Mutations in a minibinder against a DUF3052 domain-containing protein

Target, a DUF3052 domain-containing protein from Actinomycetes: MPKTAAEKLGIRPGATVTVVNAAADTPLLTELPAEVTVLRERGEEVPDVLVLFAHDAAQLHRDAPGLLAPLTDATKVWIVYRKKGVSDLSRDALMPALTGIGWHGVSLVSVDQAWSAARFRRLEHIGR

Starting design, a 64-residue minibinder: QRPPHFPRWQIRALLWFINGGRLPPADEDEDENEEPSEEDARAYLRLYRRIERLRRAGLLPRLR

In silico complex, binder last:
Amino acid sequence: MPKTAAEKLGIRPGATVTVVNAAADTPLLTELPAEVTVLRERGEEVPDVLVLFAHDAAQLHRDAPGLLAPLTDATKVWIVYRKKGVSDLSRDALMPALTGIGWHGVSLVSVDQAWSAARFRRLEHIGR
Amino acid sequence: QRPPHFPRWQIRALLWFINGGRLPPADEDEDENEEPSEEDARAYLRLYRRIERLRRAGLLPRLR
């Protein structure tokens, strides 16, 4: 059986997931495991998984610093971007884009026909 | 048994940046879910920062 997008992102049954800037019809939100709690905006609660849809580079740099600053390695971070050069935030541009705030992409998965996701970790945690 | 030491995306990103963003599109339907070792990640970041400095100094082709 092929993995769902949620399974590829490591979203497990019962997880709390914060999803920011989501595309309206993403399969990620319609194919979730049982008892997942979805939060559509940042709150004070620390999620198990953060999924940030970055529609372009400007949005990424505007939104990522505040969302990522309080997180530890206990939260999985995925940044979802448009495939095939639809935006100025290509996969090749994305992976190093947050190095200035201490984060870097470490893996990539396909979400659907239009979107891919990059796992991000703090530089000090990569390879651990 | 042994995974590759570094992900293909590291090499591609450097080549993409060196070539001014002029590479054929990547196959984005495949997953690249192997994470780099700490050593490979650090080596990549050193090279990326050097290339970025050269581009800012006008010593590499402009990005398109």

The site combined a helical patch of the target (Arg91 to Pro96), a strand (His104 to Ser110) and a loop around Ile126. The binder's first helix set Trp9 between patch and strand, while its second helix lay against target Pro96, His104, Leu123 and Ile126. Between the helices, an acidic binder loop paired with target Lys8, Lys83, Arg91, Arg119 and Arg121. All structures and binding effects described here were predicted rather than measured, and experiments might disagree. Each variant was compared with its parent, the best design up to that point.

1. For p.Asp31Glu/p.Glu35Arg, the predicted effect was strongly negative. Binder Asp31 had formed a salt bridge with target Lys8 and a hydrogen bond to the Ser110 backbone, while binder Glu35 had paired with target Arg119 and Arg121. The variant could not be placed reliably. An arginine facing two arginines probably brought repulsion, although its share could not be separated from that of the longer acid at 31.

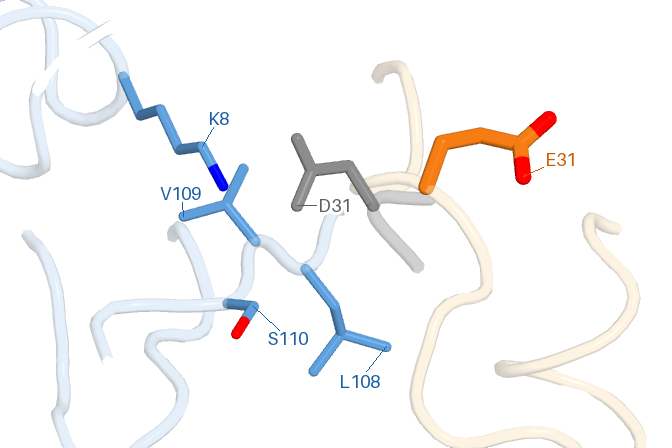
Mutation p.Asp31Glu overlaid on the parent's pose, with the old side chain gray, the new one orange, and target Lys8, Leu108, Val109 and Ser110 blue. Only one of the repeated predictions is pictured each time, with dashes for its possible hydrogen bonds; only those that persist from model to model count as bonds in the text.

2. The predicted effect of p.Asn33Thr was neutral, and the parent was kept. Both small polar residues at this binder loop position only grazed target Ser107, Leu108 and Val109, so the exchange apparently had little to alter in this pose.

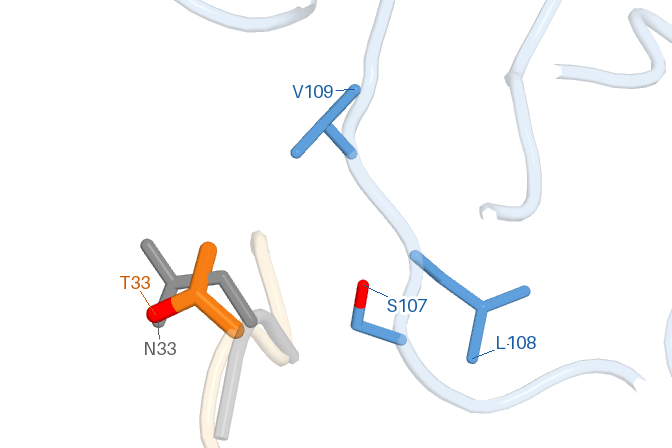
Mutation p.Asn33Thr beside target Ser107, Leu108 and Val109.

3. Mutation p.Tyr48Trp had a negative predicted effect. Tyr48, in the binder's second helix, had rested against target Pro96, a common pairing of aromatic and proline rings. The larger indole may have fitted less well, but no dependable structure emerged to show how.

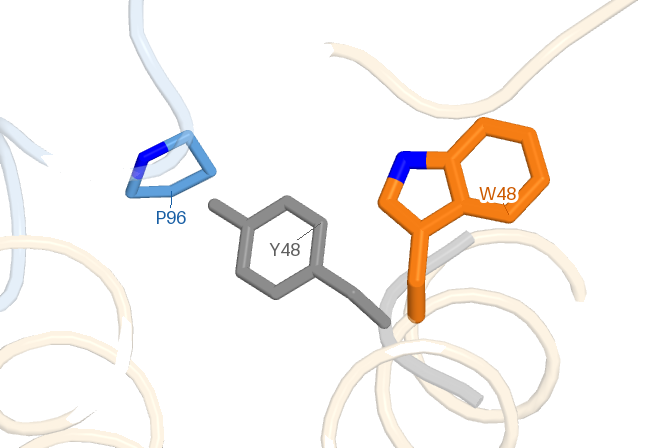
Mutation p.Tyr48Trp overlaid on the parent's pose beside target Pro96.

4. With p.Asp31Leu/p.Tyr48Glu, the predicted effect was strongly negative. Leucine could not reproduce binder Asp31's side-chain bonds to target Lys8 and Ser110, and glutamate put a charge where a ring had covered target Pro96. Either mismatch could have contributed, and the binder's position was left uncertain.

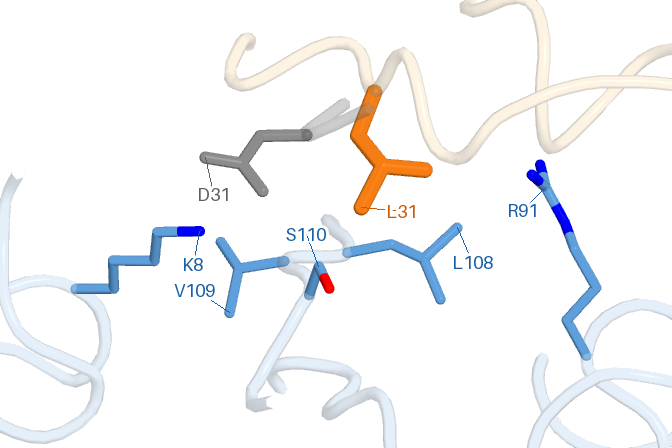
Mutation p.Asp31Leu overlaid on the parent's pose near target Lys8, Arg91, Val109 and Ser110.

5. The predicted effect was negative for p.Glu28Arg. Glu28 in the binder loop had lain against target Lys83 and Arg91 and hydrogen-bonded to the Lys84 backbone. The new contacts could not be established, but a positive charge plausibly suited these basic surroundings poorly.

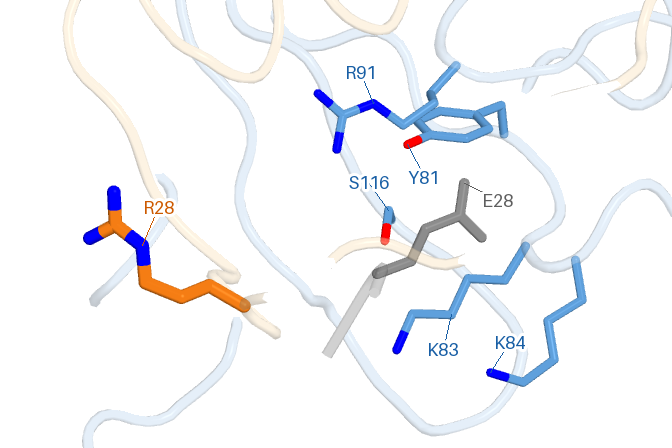
Mutation p.Glu28Arg overlaid on the parent's pose among target Lys83, Lys84, Arg91 and Ser116.

6. Variant p.Pro36Met/p.Arg49Tyr had a strongly positive predicted effect and became the parent. Binder Pro36 had only skimmed the target, whereas Met36 packed against target Val106 and formed a backbone-to-backbone hydrogen bond with it, perhaps using the amide hydrogen that proline lacks. In the binder's second helix, Arg49 had scarcely reached target Leu123, but its replacement lay against target Thr99, Ile126 and Arg128, where a ring could cover their nonpolar portions. The pose also shifted: binder Trp9 traded target His104 and Gly105 for Arg91 and Ser107, and binder Gln10 bonded to the target Gly105 backbone. Neither mutation was tested alone, so the gain belonged to the pair.

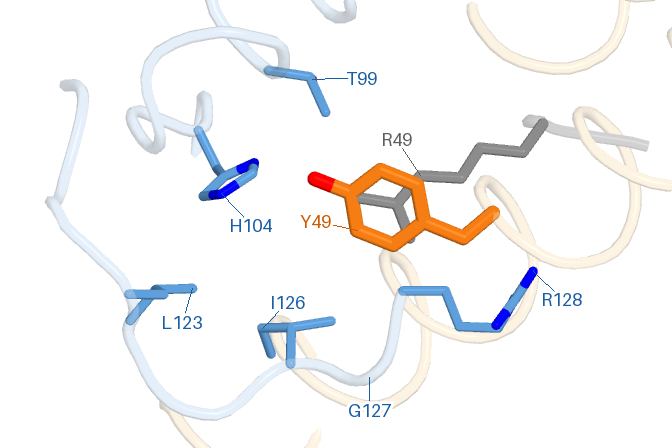
Mutation p.Arg49Tyr among target Thr99, Leu123, Ile126 and Arg128.

7. A strongly negative predicted effect followed p.Pro24Lys/p.Glu35Tyr. Binder Pro24 had made only glancing contact with target Asp92, while binder Glu35 had bridged target Arg119 and Arg121. No trustworthy pose resulted. Losing those salt bridges was a likely cost, though removing proline may also have loosened the loop.

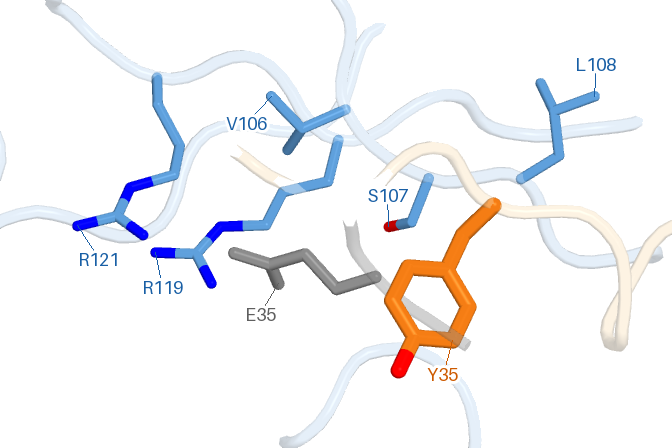
Mutation p.Glu35Tyr overlaid on the parent's pose near target Val106, Ser107, Arg119 and Arg121.

8. On the current parent, p.Tyr48Trp had a strongly negative predicted effect. The tyrosine had touched target Pro96 and Thr99; tryptophan kept Pro96 but exchanged Thr99 for His104. Some contacts appeared elsewhere, yet binder Met36 and Arg42 lost their hydrogen bonds to the backbones of target Val106 and Glu124, respectively. The bulkier ring seemed to disturb the fit beyond its own position.

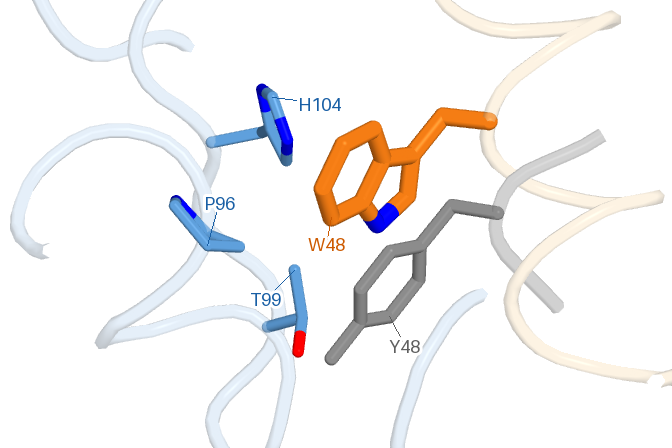
Mutation p.Tyr48Trp beside target Pro96, Thr99 and His104.

9. For p.Trp16Tyr, the predicted effect was strongly negative. In the binder's first helix, both residues lay against target Asp92 and Ala93, so the contacts did not explain the difference. Tryptophan's broader face may have covered this helical surface better.

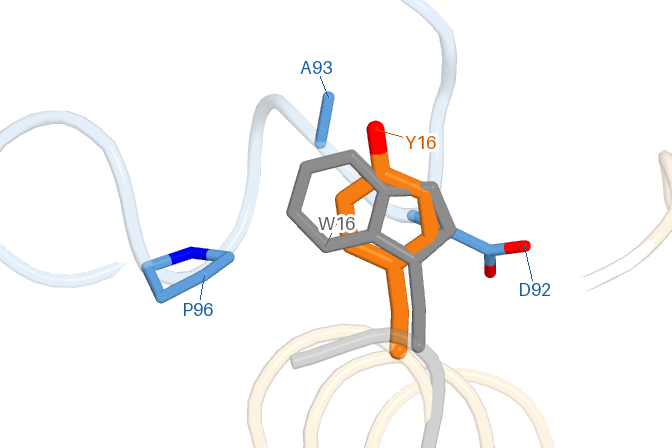
Mutation p.Trp16Tyr beside target Asp92, Ala93 and Pro96.

10. Mutation p.Arg53Tyr gave a strongly negative predicted effect. Arg53 in the binder's second helix had packed against target Arg128, and the variant could not be positioned with confidence. Arginines can lie together despite their like charges, and a stiffer tyrosine may have been unable to follow that arrangement.

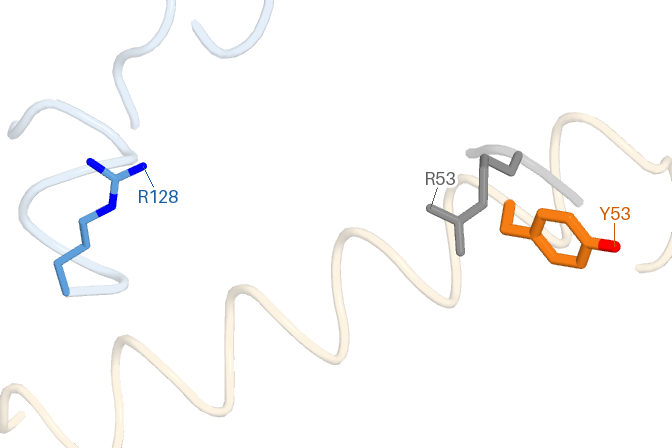
Mutation p.Arg53Tyr beside target Arg128.

11. The predicted effect of p.Arg42Gln was strongly negative. From the second helix, binder Arg42 had hydrogen-bonded to the backbone of target Glu124 and leaned on Ile126. Glutamine can also donate hydrogen bonds but was perhaps too short to do both jobs; its placement remained unresolved.

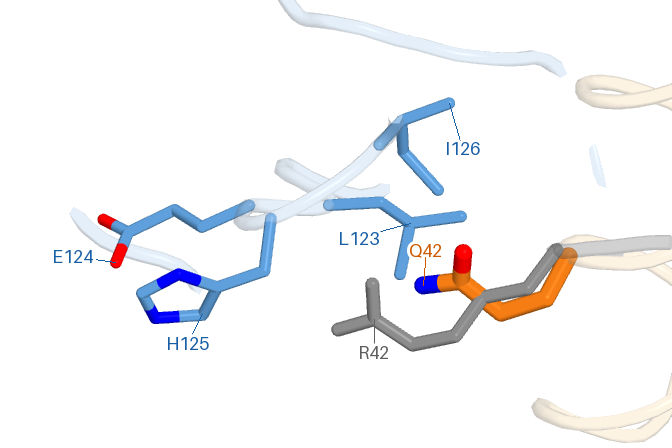
Mutation p.Arg42Gln overlaid on the parent's pose beside target Leu123 to Ile126.

12. With p.Arg53Gln, the predicted effect was strongly negative. The contact with target Arg128 disappeared, and binder Gln53 found no lasting partner. Binder Tyr49, one helical turn away, also lost target Ile126. Together with variant 10, this suggested that arginine's long, flexible side chain helped seat the helix against the target loop.

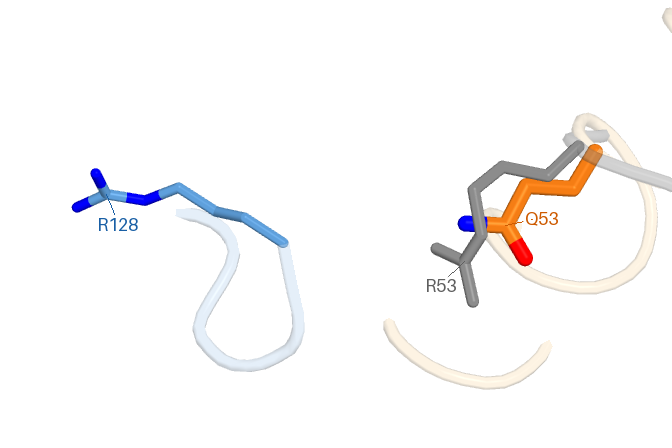
Mutation p.Arg53Gln beside target Arg128.

13. Variant p.Asn33Asp/p.Met36Tyr had a strongly negative predicted effect. Where binder Asn33 had hardly engaged, aspartate gained a salt bridge to target Lys8, contact with Val109 and a hydrogen bond to the Ser110 backbone. Binder Tyr36 still touched target Val106 but lacked methionine's backbone bond. The pose moved, and binder Gln10 lost its bond to target Gly105. The local gains apparently failed to offset a poorer alignment along the strand, though neither mutation could be blamed alone.

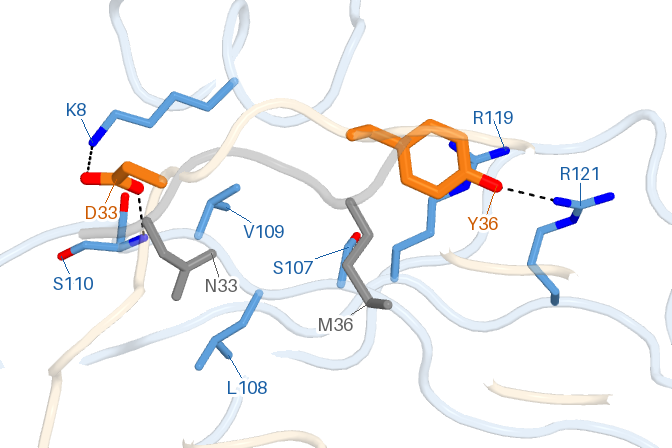
Mutations p.Asn33Asp/p.Met36Tyr, with the parent overlaid on the new pose, near target Lys8, Ser107 to Ser110, Arg119 and Arg121.

14. The predicted effect was strongly negative for p.Trp16Lys/p.Glu35Thr. The pair removed both the binder ring covering target Asp92 and Ala93 and the carboxylate serving target Arg119 and Arg121. Lysine offers no flat face and threonine no charge, so both losses may have mattered, but the modelled complex was too uncertain to tell.

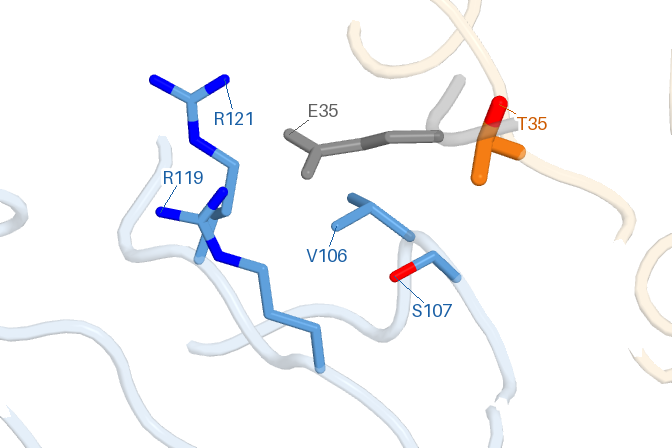
Mutation p.Glu35Thr overlaid on the parent's pose near target Val106, Ser107, Arg119 and Arg121.

15. For p.Glu32His/p.Glu34Val, the predicted effect was strongly negative. In this parent, binder Glu32 and Glu34 only brushed target Leu108 and Val106, respectively, and the variant had no reliable placement, so direct contacts offered no explanation. Removing two acids may have reduced attraction to the basic site or changed the loop's shape.

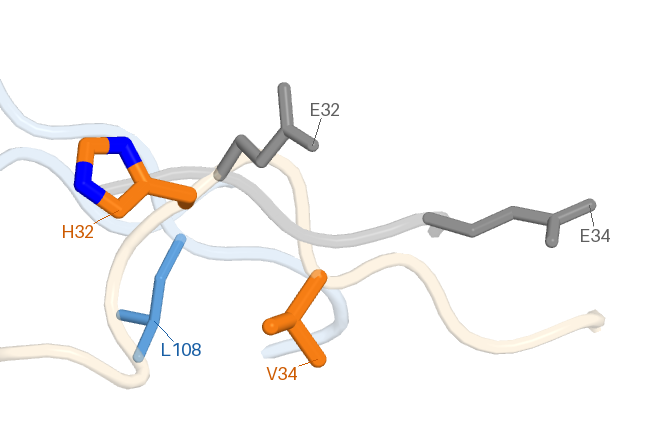
Mutations p.Glu32His/p.Glu34Val overlaid on the parent's pose near target Leu108.

16. Variant p.Asp31Glu/p.Met36Pro produced a strongly negative predicted effect. Binder Asp31 and Met36 had made main-chain hydrogen bonds with target Ser110 and Val106, respectively. Restoring proline probably prevented the latter, although no firm pose confirmed this, and the longer acid at 31 may have added to the cost.

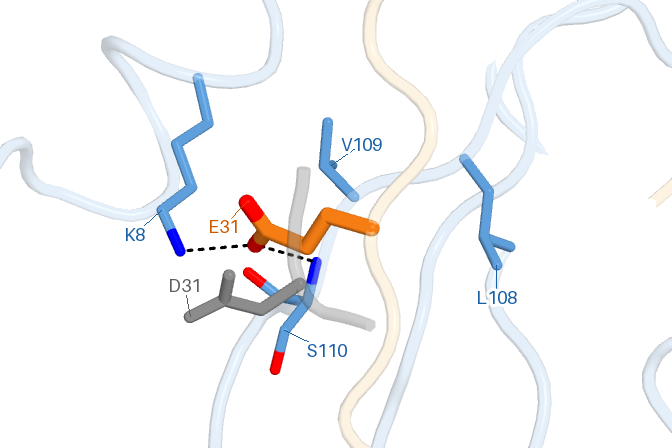
Mutation p.Asp31Glu near target Lys8, Leu108, Val109 and Ser110.

17. On the current parent, p.Asn33Thr had a positive predicted effect, and this variant became the new parent. Binder Asn33 had merely grazed target Ser107 and Leu108, whereas threonine bonded to the Leu108 backbone through both its main chain and its hydroxyl. Binder Tyr49 gained a hydrogen bond to the target Thr99 backbone, while binder Glu35 lost contact with target Ser107. Threonine favors extended conformations suited to pairing with a strand. Since it had been neutral in variant 2, its benefit probably depended on the pose that arrived with variant 6.

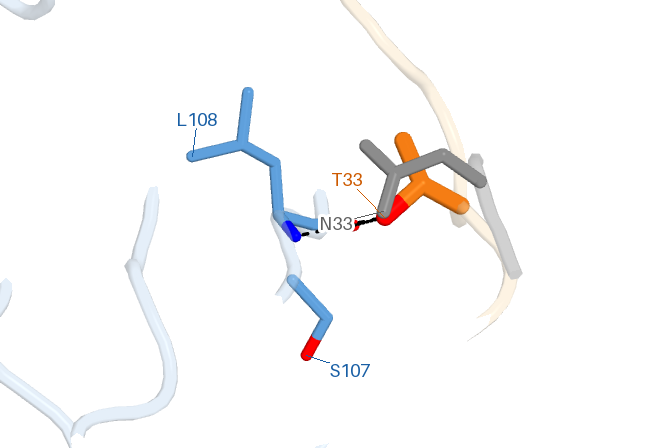
Mutation p.Asn33Thr beside target Ser107 and Leu108.

18. Repeated on this parent, p.Trp16Tyr had a strongly negative predicted effect. Tyrosine again kept the contacts with target Asp92 and Ala93. Farther away, binder Glu32 replaced Asp31 as the partner of target Lys8 and Ser110, and binder Pro25 left target Gly85. No such slippage had appeared in variant 9, so the smaller ring was the more plausible common cause.

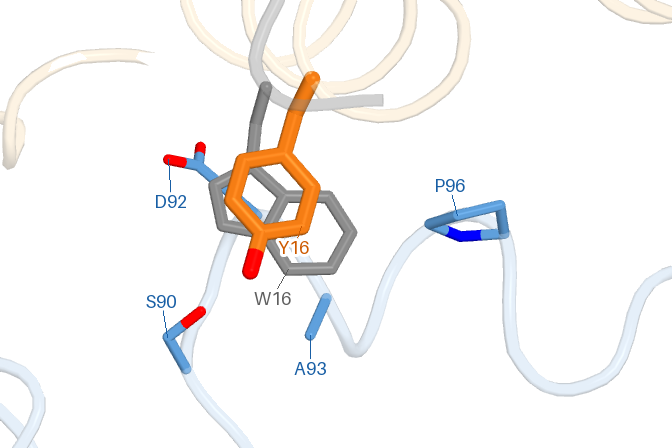
Mutation p.Trp16Tyr beside target Ser90, Asp92, Ala93 and Pro96.

The best design was variant 17, carrying p.Asn33Thr/p.Pro36Met/p.Arg49Tyr. Relative to the start, the predicted effect was strongly positive, and the interface was modelled with confidence.

Final design: QRPPHFPRWQIRALLWFINGGRLPPADEDEDETEEMSEEDARAYLRLYYRIERLRRAGLLPRLR

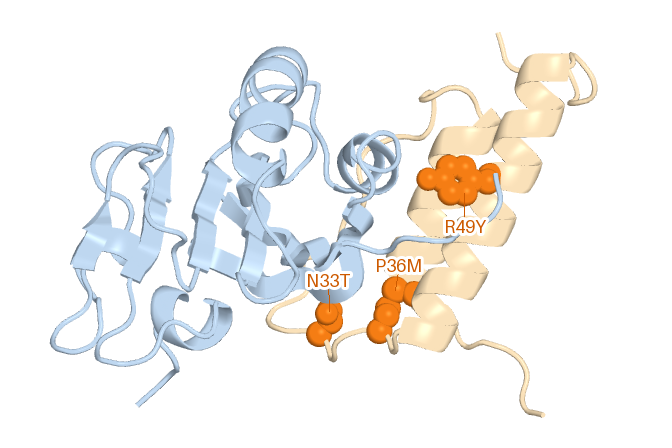
The whole final complex, with the target pale blue, the binder pale orange and side chains that differ from the start as orange spheres.

Overall, the predictions favored a binder loop running along the target strand, with backbone bonds from binder Glu30 and Asp31 to target Ser110, binder Thr33 to target Leu108, and binder Met36 to target Val106. They also favored keeping the loop's existing acids, notably Glu28, Asp31 by target Lys8, and Glu35 by target Arg119 and Arg121, although the last two were only mutated alongside other positions.

On the binder helices, the preferred side chains were tryptophan at 16 over target Asp92 and Ala93, tyrosine at 48 on target Pro96, and long arginines at 42 and 53 reaching target Glu124 and Arg128. Binder Tyr49, introduced together with Met36, covered target Ile126 and Arg128. Binder Trp9 sat centrally but was never varied. The predictions argued against resizing the rings at 16 and 48, replacing either arginine, stripping or reversing the loop's negative charge, and gaining side-chain contacts at the expense of backbone pairing with the target strand.